# Side chain by side chain: a minibinder for a DUF2513 protein

The target is a DUF2513 domain-containing protein from Limosilactobacillus equigenerosi.

Target sequence: MKLNPDCIRDLLLRVEETTDFTTSATPSNFRPLLDKYSGNEILYHLKQCEQSGLIEIKFTAGYSFIIRDLTPAGHNFLANIRQIDNWSKIKDRAKKVGSFSLDVLKSIAVDVITKKLN

Starting binder: DLQQELLSYVQANADPDEAQRKIDEVARIVEEQPERFSPRELFQVRAAIAHAQRKVRRARERRRAQ

A model of the two together, with the target as the first chain:
Amino acid sequence: MKLNPDCIRDLLLRVEETTDFTTSATPSNFRPLLDKYSGNEILYHLKQCEQSGLIEIKFTAGYSFIIRDLTPAGHNFLANIRQIDNWSKIKDRAKKVGSFSLDVLKSIAVDVITKKLN
Amino acid sequence: DLQQELLSYVQANADPDEAQRKIDEVARIVEEQPERFSPRELFQVRAAIAHAQRKVRRARERRRAQ
Repeated sequence: MKLNPDCIRDLLLRVEETTDFTTSATPSNFRPLLDKYSGNEILYHLKQCEQSGLIEIKFTAGYSFIIRDLTPAGHNFLANIRQIDNWSKIKDRAKKVGSFSLDVLKSIAVDVITKKLN
Repeated sequence: DLQQELLSYVQANADPDEAQRKIDEVARIVEEQPERFSPRELFQVRAAIAHAQRKVRRARERRRAQ
């Protein structure tokens, strides 16, 4: 399955919305995203977020999971991609590079934000 | 540094009221002496404050609904 960058952004926003100090997120918290993405697509992209160190997640039996929170790295990446104008620029640059890998997206996001602040 | 300290504190802490005190401390430092920070540092710490503030607000809303 190819990485869909919009799915990554929507997942990180949803994790932020559905977790707090004592509340973890579970599959039911992602039900609203089923209008845009299949369950398999959501699980794939959550795994990508875990592998990239963006979320604290425990996968459990039956294709289920518990998400404790965004990591500090996940928060920092989300801050860089939150604004829709910046996100559009990041995706355009990733397309020109020919890659939508999370490593490429993270690097481009830093560059876009840094250039905007200068 | 400061943004990382705040994010790690909020992530490790189960008490929204203690997290709010840390948010207020960090916010005061940033707003009283912004010249101590680069533009990137200000962006990062203000983003961290906003995140932490949303998390505290949501935790308090859930506590009231129970």

None of these binders has been made or tested, so every structure and outcome here is computed rather than measured.

## Near the target's P72 and E16

What happens with S to N at position 8? In the starting design, our first baseline, this helix 1 serine only grazes the target's P72.

Prediction: The substitution is harmless, with no real gain, and the baseline stays. N8 grazes P72 too, so one small polar residue probably serves as well as another.

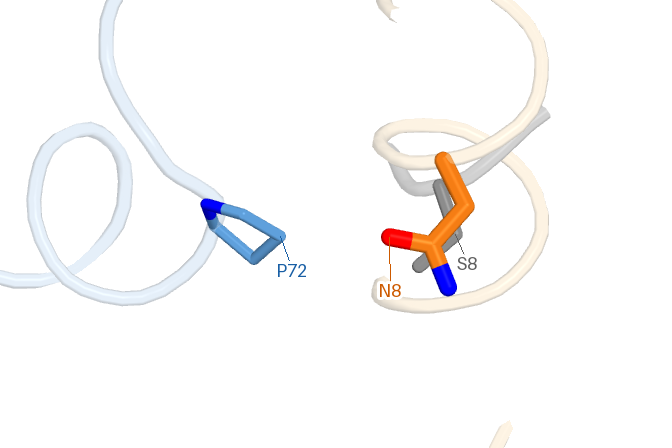
S to N at position 8 beside the target's P72, with the old side chain gray, the new one orange and target residues blue. Dashes in these pictures mark polar contacts in a single prediction; the discussion ignores those that don't recur across predictions.

How about H to S at position 51? This helix 3 histidine hydrogen-bonds to the target's E16 and rests against E16 and H75.

Prediction: The modelled interface improves, and this candidate becomes the baseline. S51 gives up the packing but keeps the hydrogen bond. The binder's Q3 gains a hydrogen bond to the target's N76, and Q11 picks up contacts with the target's R68 and D69, while the binder's K55 and R62 lose some packing. A smaller side chain may let helix 1 settle closer.

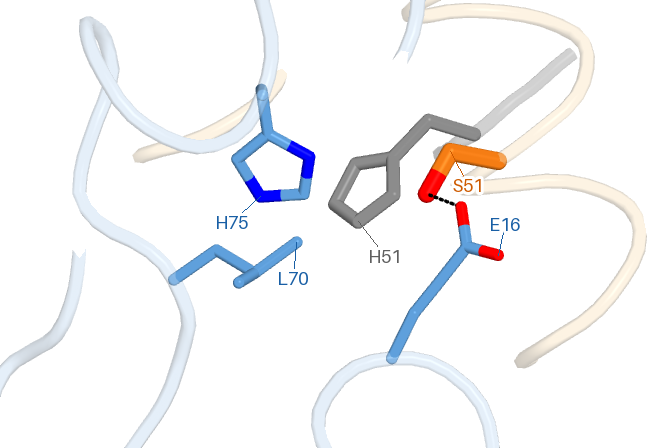
H to S at position 51, with the target's E16, L70 and H75.

What does R to K at position 54 do? The arginine, on helix 3, forms a salt bridge with the target's E16, close to the like-charged R82.

Prediction: Binding is expected to diminish sharply, and the candidate has no reliable docked position. Lysine keeps the charge, so arginine's longer reach and forked hydrogen-bonding tip probably matter.

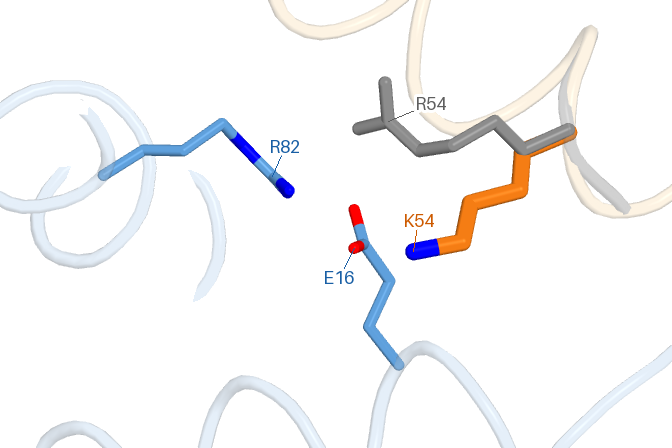
R to K at position 54, overlaid on the baseline pose, with the target's E16 and R82.

## Helix 1 and the loop after it

What comes of V to F at position 10? The valine lies against the target's F21, a loop residue.

Prediction: The modelled interface deteriorates, so V10 stays. The new ring still meets F21, and the binder's Q11 gains a hydrogen bond to the target's L70 backbone, but the binder's P16 loses its contact with F21. The bulkier residue may be displacing a neighbor that shares the same ring.

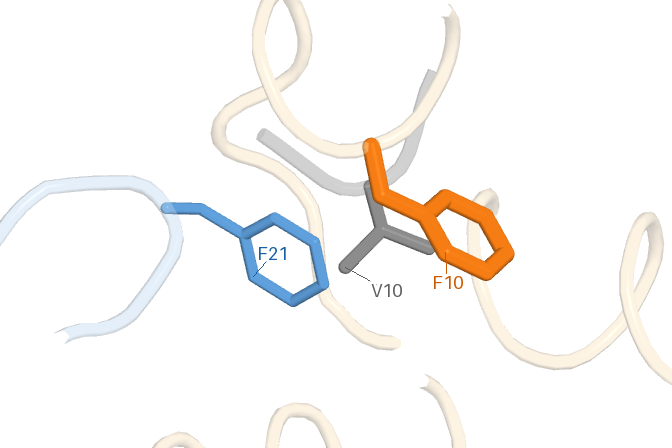
V to F at position 10, with the target's F21.

And N to G at position 13? This loop asparagine makes only glancing contact with the target's F21.

Prediction: The substitution is helpful in the model, and G13 joins S51 in the baseline. The contacts don't explain why: G13 is just as peripheral, the binder's Q11 stops leaning on the target's D69, and R58 loses a hydrogen bond to the target's E16 backbone. Glycine adopts backbone angles that strain other residues, which may ease the turn between helices.

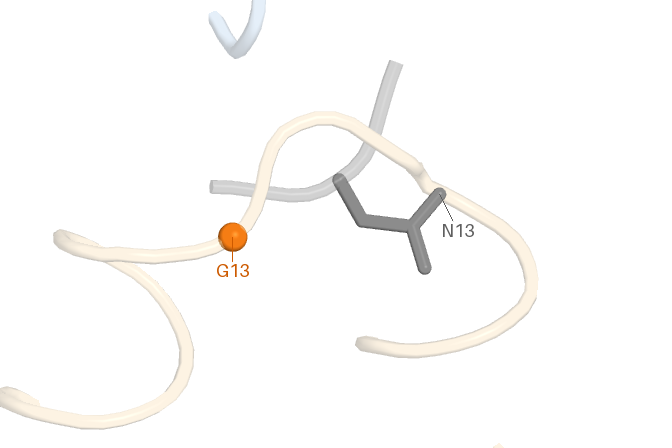
N to G at position 13, with no target residue near enough to draw.

How does L to N at position 7 fare? The leucine nestles against P72 and H75 on a target helix.

Prediction: It is very harmful, leaving the modelled binding mode uncertain. Asparagine is roughly leucine's size but polar, and is probably a poor cover for those rings.

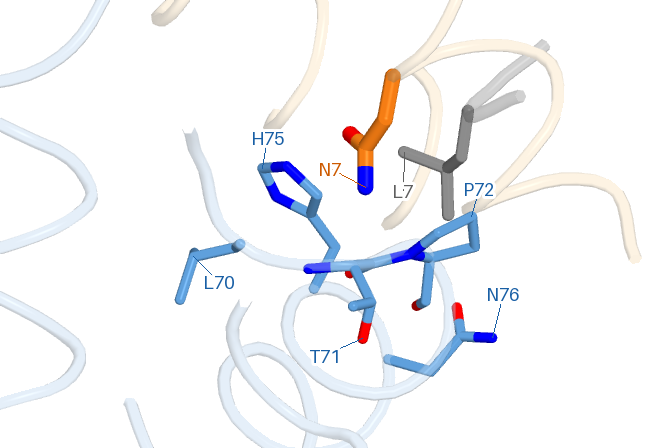
L to N at position 7, overlaid on the baseline pose, with the target's L70, T71, P72, H75 and N76.

What about Q to L at position 11? The glutamine hydrogen-bonds to E56 on a target strand.

Prediction: The modelled interface deteriorates badly. L11 cannot make that bond and lies against the target's F21 instead, while the binder's V10 loses touch with that ring. New packing by the binder's Q3 and Q4, on the target's N76 and P72, does not compensate. The polar link likely helps keep helix 1 aligned.

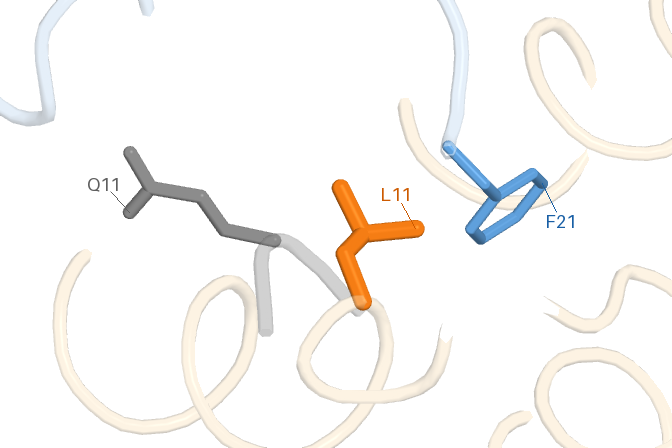
Q to L at position 11, with the target's F21 and the earlier binder overlaid on the new pose.

## Along the target's E16 to F21

What follows from R to Q at position 54? The baseline arginine pairs with the target's E16, near R82.

Prediction: Expected binding falls steeply, and no trustworthy placement emerges. Glutamine removes the repulsion from R82, but also the salt bridge. Together with the lysine result, this suggests that E16 needs arginine's charge and shape together.

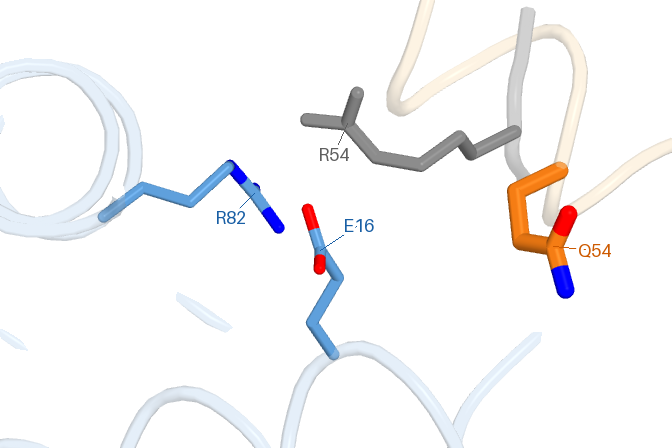
R to Q at position 54, with the target's E16 and R82.

What is the effect of R to N at position 62? Late in helix 3, this arginine lies against the target's D20, forms a salt bridge with it and hydrogen-bonds to the E17 backbone.

Prediction: The substitution is expected to diminish binding, so R62 remains. N62 manages a hydrogen bond to D20 but none of the other contacts. A short, neutral side chain seems a weaker partner for this acidic stretch.

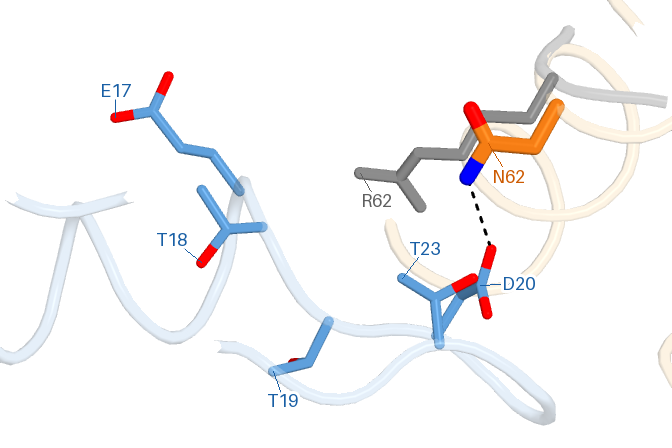
R to N at position 62, with the target's E17, T18, T19, D20 and T23.

How does the design respond to P to R at position 16? This binder proline, early in helix 2, sits against the target's F21.

Prediction: The modelled interface deteriorates severely, and the docking becomes uncertain. Proline offers a compact nonpolar surface and suits the start of a helix. A long, flexible, charged arginine may undo both advantages.

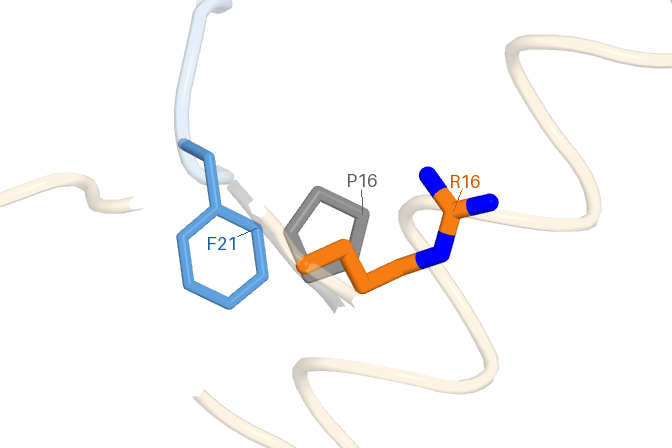
P to R at position 16, overlaid on the baseline pose, with the target's F21.

Where does K to F at position 55 lead? The helix 3 lysine runs along the target's D20 and F21 and forms a salt bridge with D69.

Prediction: It is highly harmful, with no dependable model of the complex. An aromatic ring might seem a natural partner for F21, but it offers D69 no charge and may fit poorly where a slender chain lay.

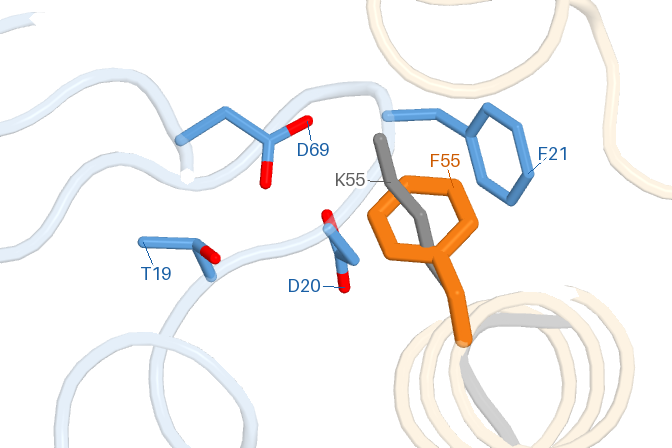
K to F at position 55, overlaid on the baseline pose, with the target's T19, D20, F21 and D69.

## Opposite the target's P72 and D20

What about S to W at position 8? The baseline serine just brushes the target's P72.

Prediction: Modelled binding diminishes greatly. W8 hardly touches P72 either, and the binder's distant R40 loses its hydrogen bond to the target's T114. These contacts leave so large an effect unexplained. Since asparagine is tolerated, tryptophan's bulk or hydrophobicity may be the trouble.

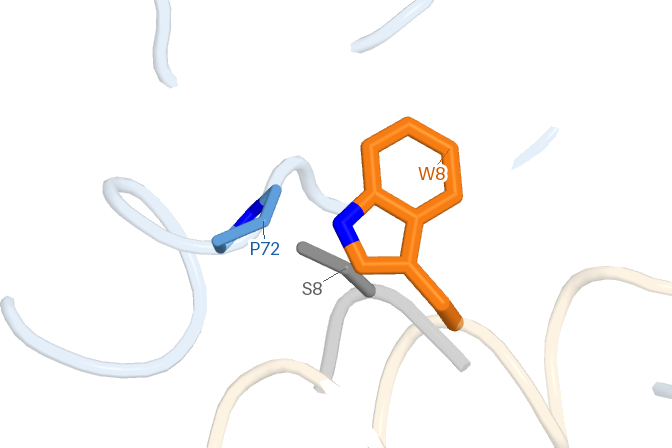
S to W at position 8, with the target's P72.

What does A to V at position 59 bring? This helix 3 alanine tucks against the target's D20 and F21.

Prediction: The modelled interface deteriorates markedly. V59 touches the same residues, and the binder's Q11 and R58 regain their contacts with the target's D69 and E16. However, the binder's P16 comes off F21, and R40 loses its bond to T114. In a tight spot, valine's extra methyl groups may shift the whole binder.

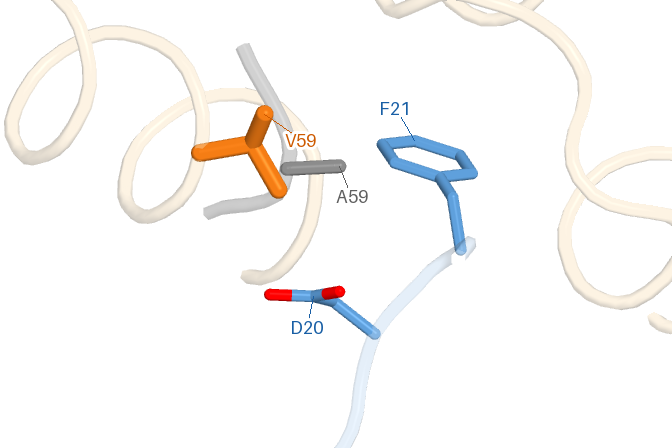
A to V at position 59, with the target's D20 and F21.

And A to D at position 59, starting from the same alanine against the target's D20 and F21?

Prediction: This too is very harmful, and the binder cannot be placed with confidence. Aspartate would put a negative charge beside D20 and an aromatic ring. Both replacements are larger than alanine, so space may be the common problem.

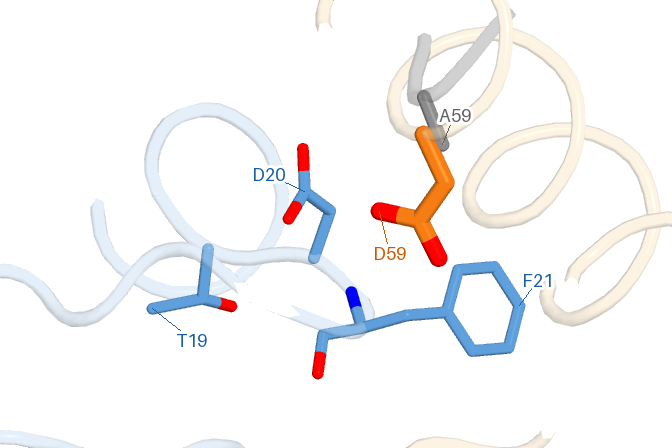
A to D at position 59, overlaid on the baseline pose, with the target's T19, D20 and F21.

## Along helix 3

What happens with R to Q at position 40? Near the start of helix 3, the arginine hydrogen-bonds to the target's T114.

Prediction: The substitution is essentially harmless, and the baseline keeps R40. Q40 only skims the target's T114, L117 and N118, which suggests that the hydrogen bond contributes little.

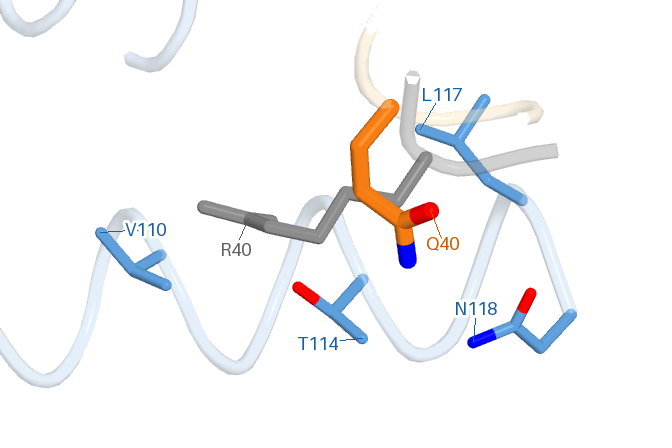
R to Q at position 40, with the target's V110, T114, L117 and N118.

How about V to E at position 56? The binder's valine presses against the target's F21.

Prediction: Binding is expected to diminish drastically, and no convincing arrangement appears. Glutamate would bring a charge into the nonpolar cluster around F21, where shedding its water is probably costly.

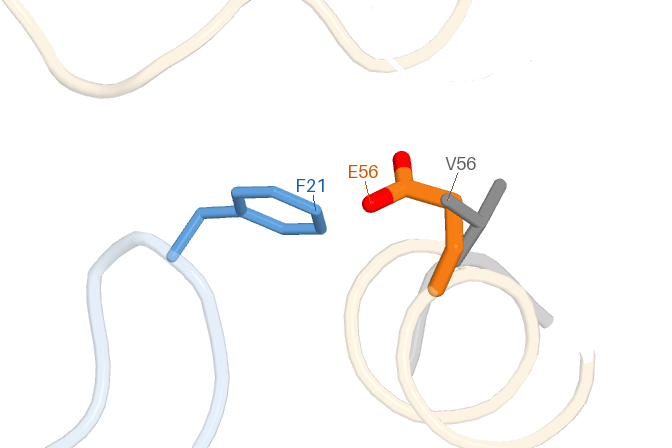
V to E at position 56, overlaid on the baseline pose, with the target's F21.

What comes of K to I at position 55? The lysine lies along the target's D20 and F21, its charged tip paired with D69.

Prediction: The modelled interface deteriorates heavily, leaving the binder's position in doubt. Like phenylalanine, isoleucine supplies nonpolar surface without a charge, which again points to the salt bridge as important.

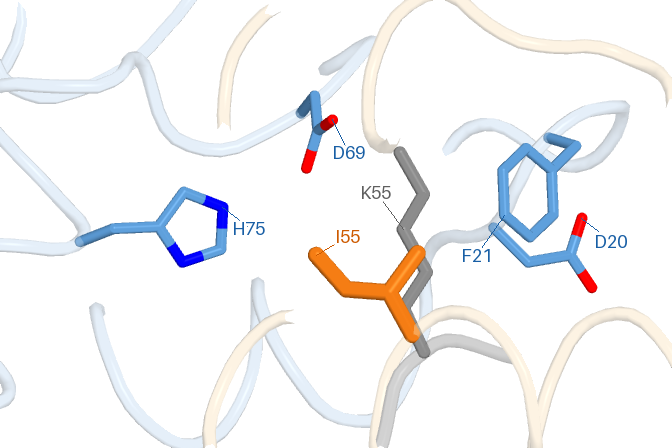
K to I at position 55, overlaid on the baseline pose, with the target's D20, F21, D69 and H75.

What does R to Y at position 40 do? The arginine's contact is its hydrogen bond to the target's T114.

Prediction: The substitution is expected to boost binding, and the baseline takes it on. Y40 packs against the target's N80, V110, I113 and L117 and hydrogen-bonds to N80. The binder's Q44 gains hydrogen bonds to the target's N80 and N76 backbone, and R58 recovers its bond to the E16 backbone. Tyrosine probably covers a hydrophobic patch that arginine and glutamine leave largely unused.

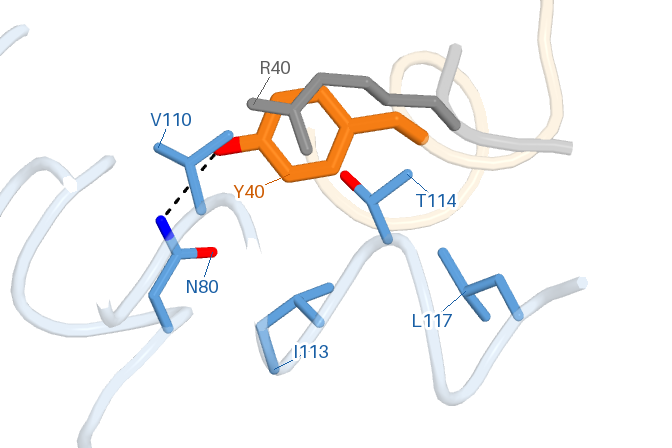
R to Y at position 40, with the target's N80, V110, I113, T114 and L117.

How does K to E at position 55 fare? The lysine still flanks the target's D20 and F21 and bridges to D69.

Prediction: It is strongly harmful, and the model yields no reliable complex. Reversing the charge likely sets glutamate against both D20 and D69. Every replacement tried here lacks lysine's positive charge, and all fare poorly.

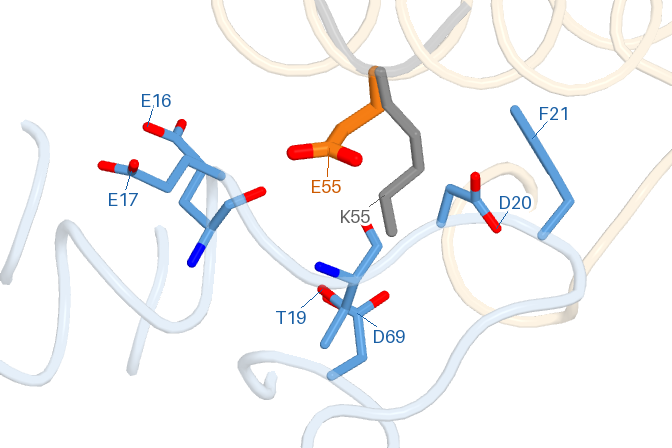
K to E at position 55, overlaid on the baseline pose, with the target's E16, E17, T19, D20, F21 and D69.

## What this target wants

The best design carries H to S at position 51, N to G at position 13 and R to Y at position 40. Its modelled interface is confidently placed and far better than the starting one.

Final binder: DLQQELLSYVQAGADPDEAQRKIDEVARIVEEQPERFSPYELFQVRAAIASAQRKVRRARERRRAQ

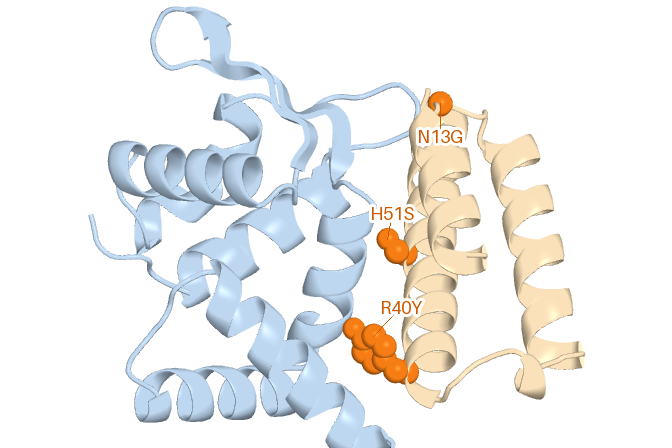
The final complex, with the target pale blue, the binder pale orange and the substituted side chains as orange spheres.

The predictions favor compact nonpolar residues around the target's F21, supplied by the binder's V10, P16, A19, V56 and A59. They also favor hydrophobic cover on the target's helices: the binder's L7 on P72 and H75, and Y40 beside F43 on I113 and L117. Tyrosine adds a hydroxyl for the target's N80. A19 and F43 are never varied, so their roles rest on contacts alone.

For the target's acidic residues, the predictions favor specific partners: the binder's R54 and small, polar S51 for E16, K55 for D69, R62 for D20 and Q11 for E56. At the margins, they prefer glycine at binder position 13 and a small polar residue at position 8.

They argue against adding bulk or charge around the target's F21, making binder position 7 polar, and giving up the salt bridges. Even a swap as conservative as arginine to lysine can be very costly to predicted binding.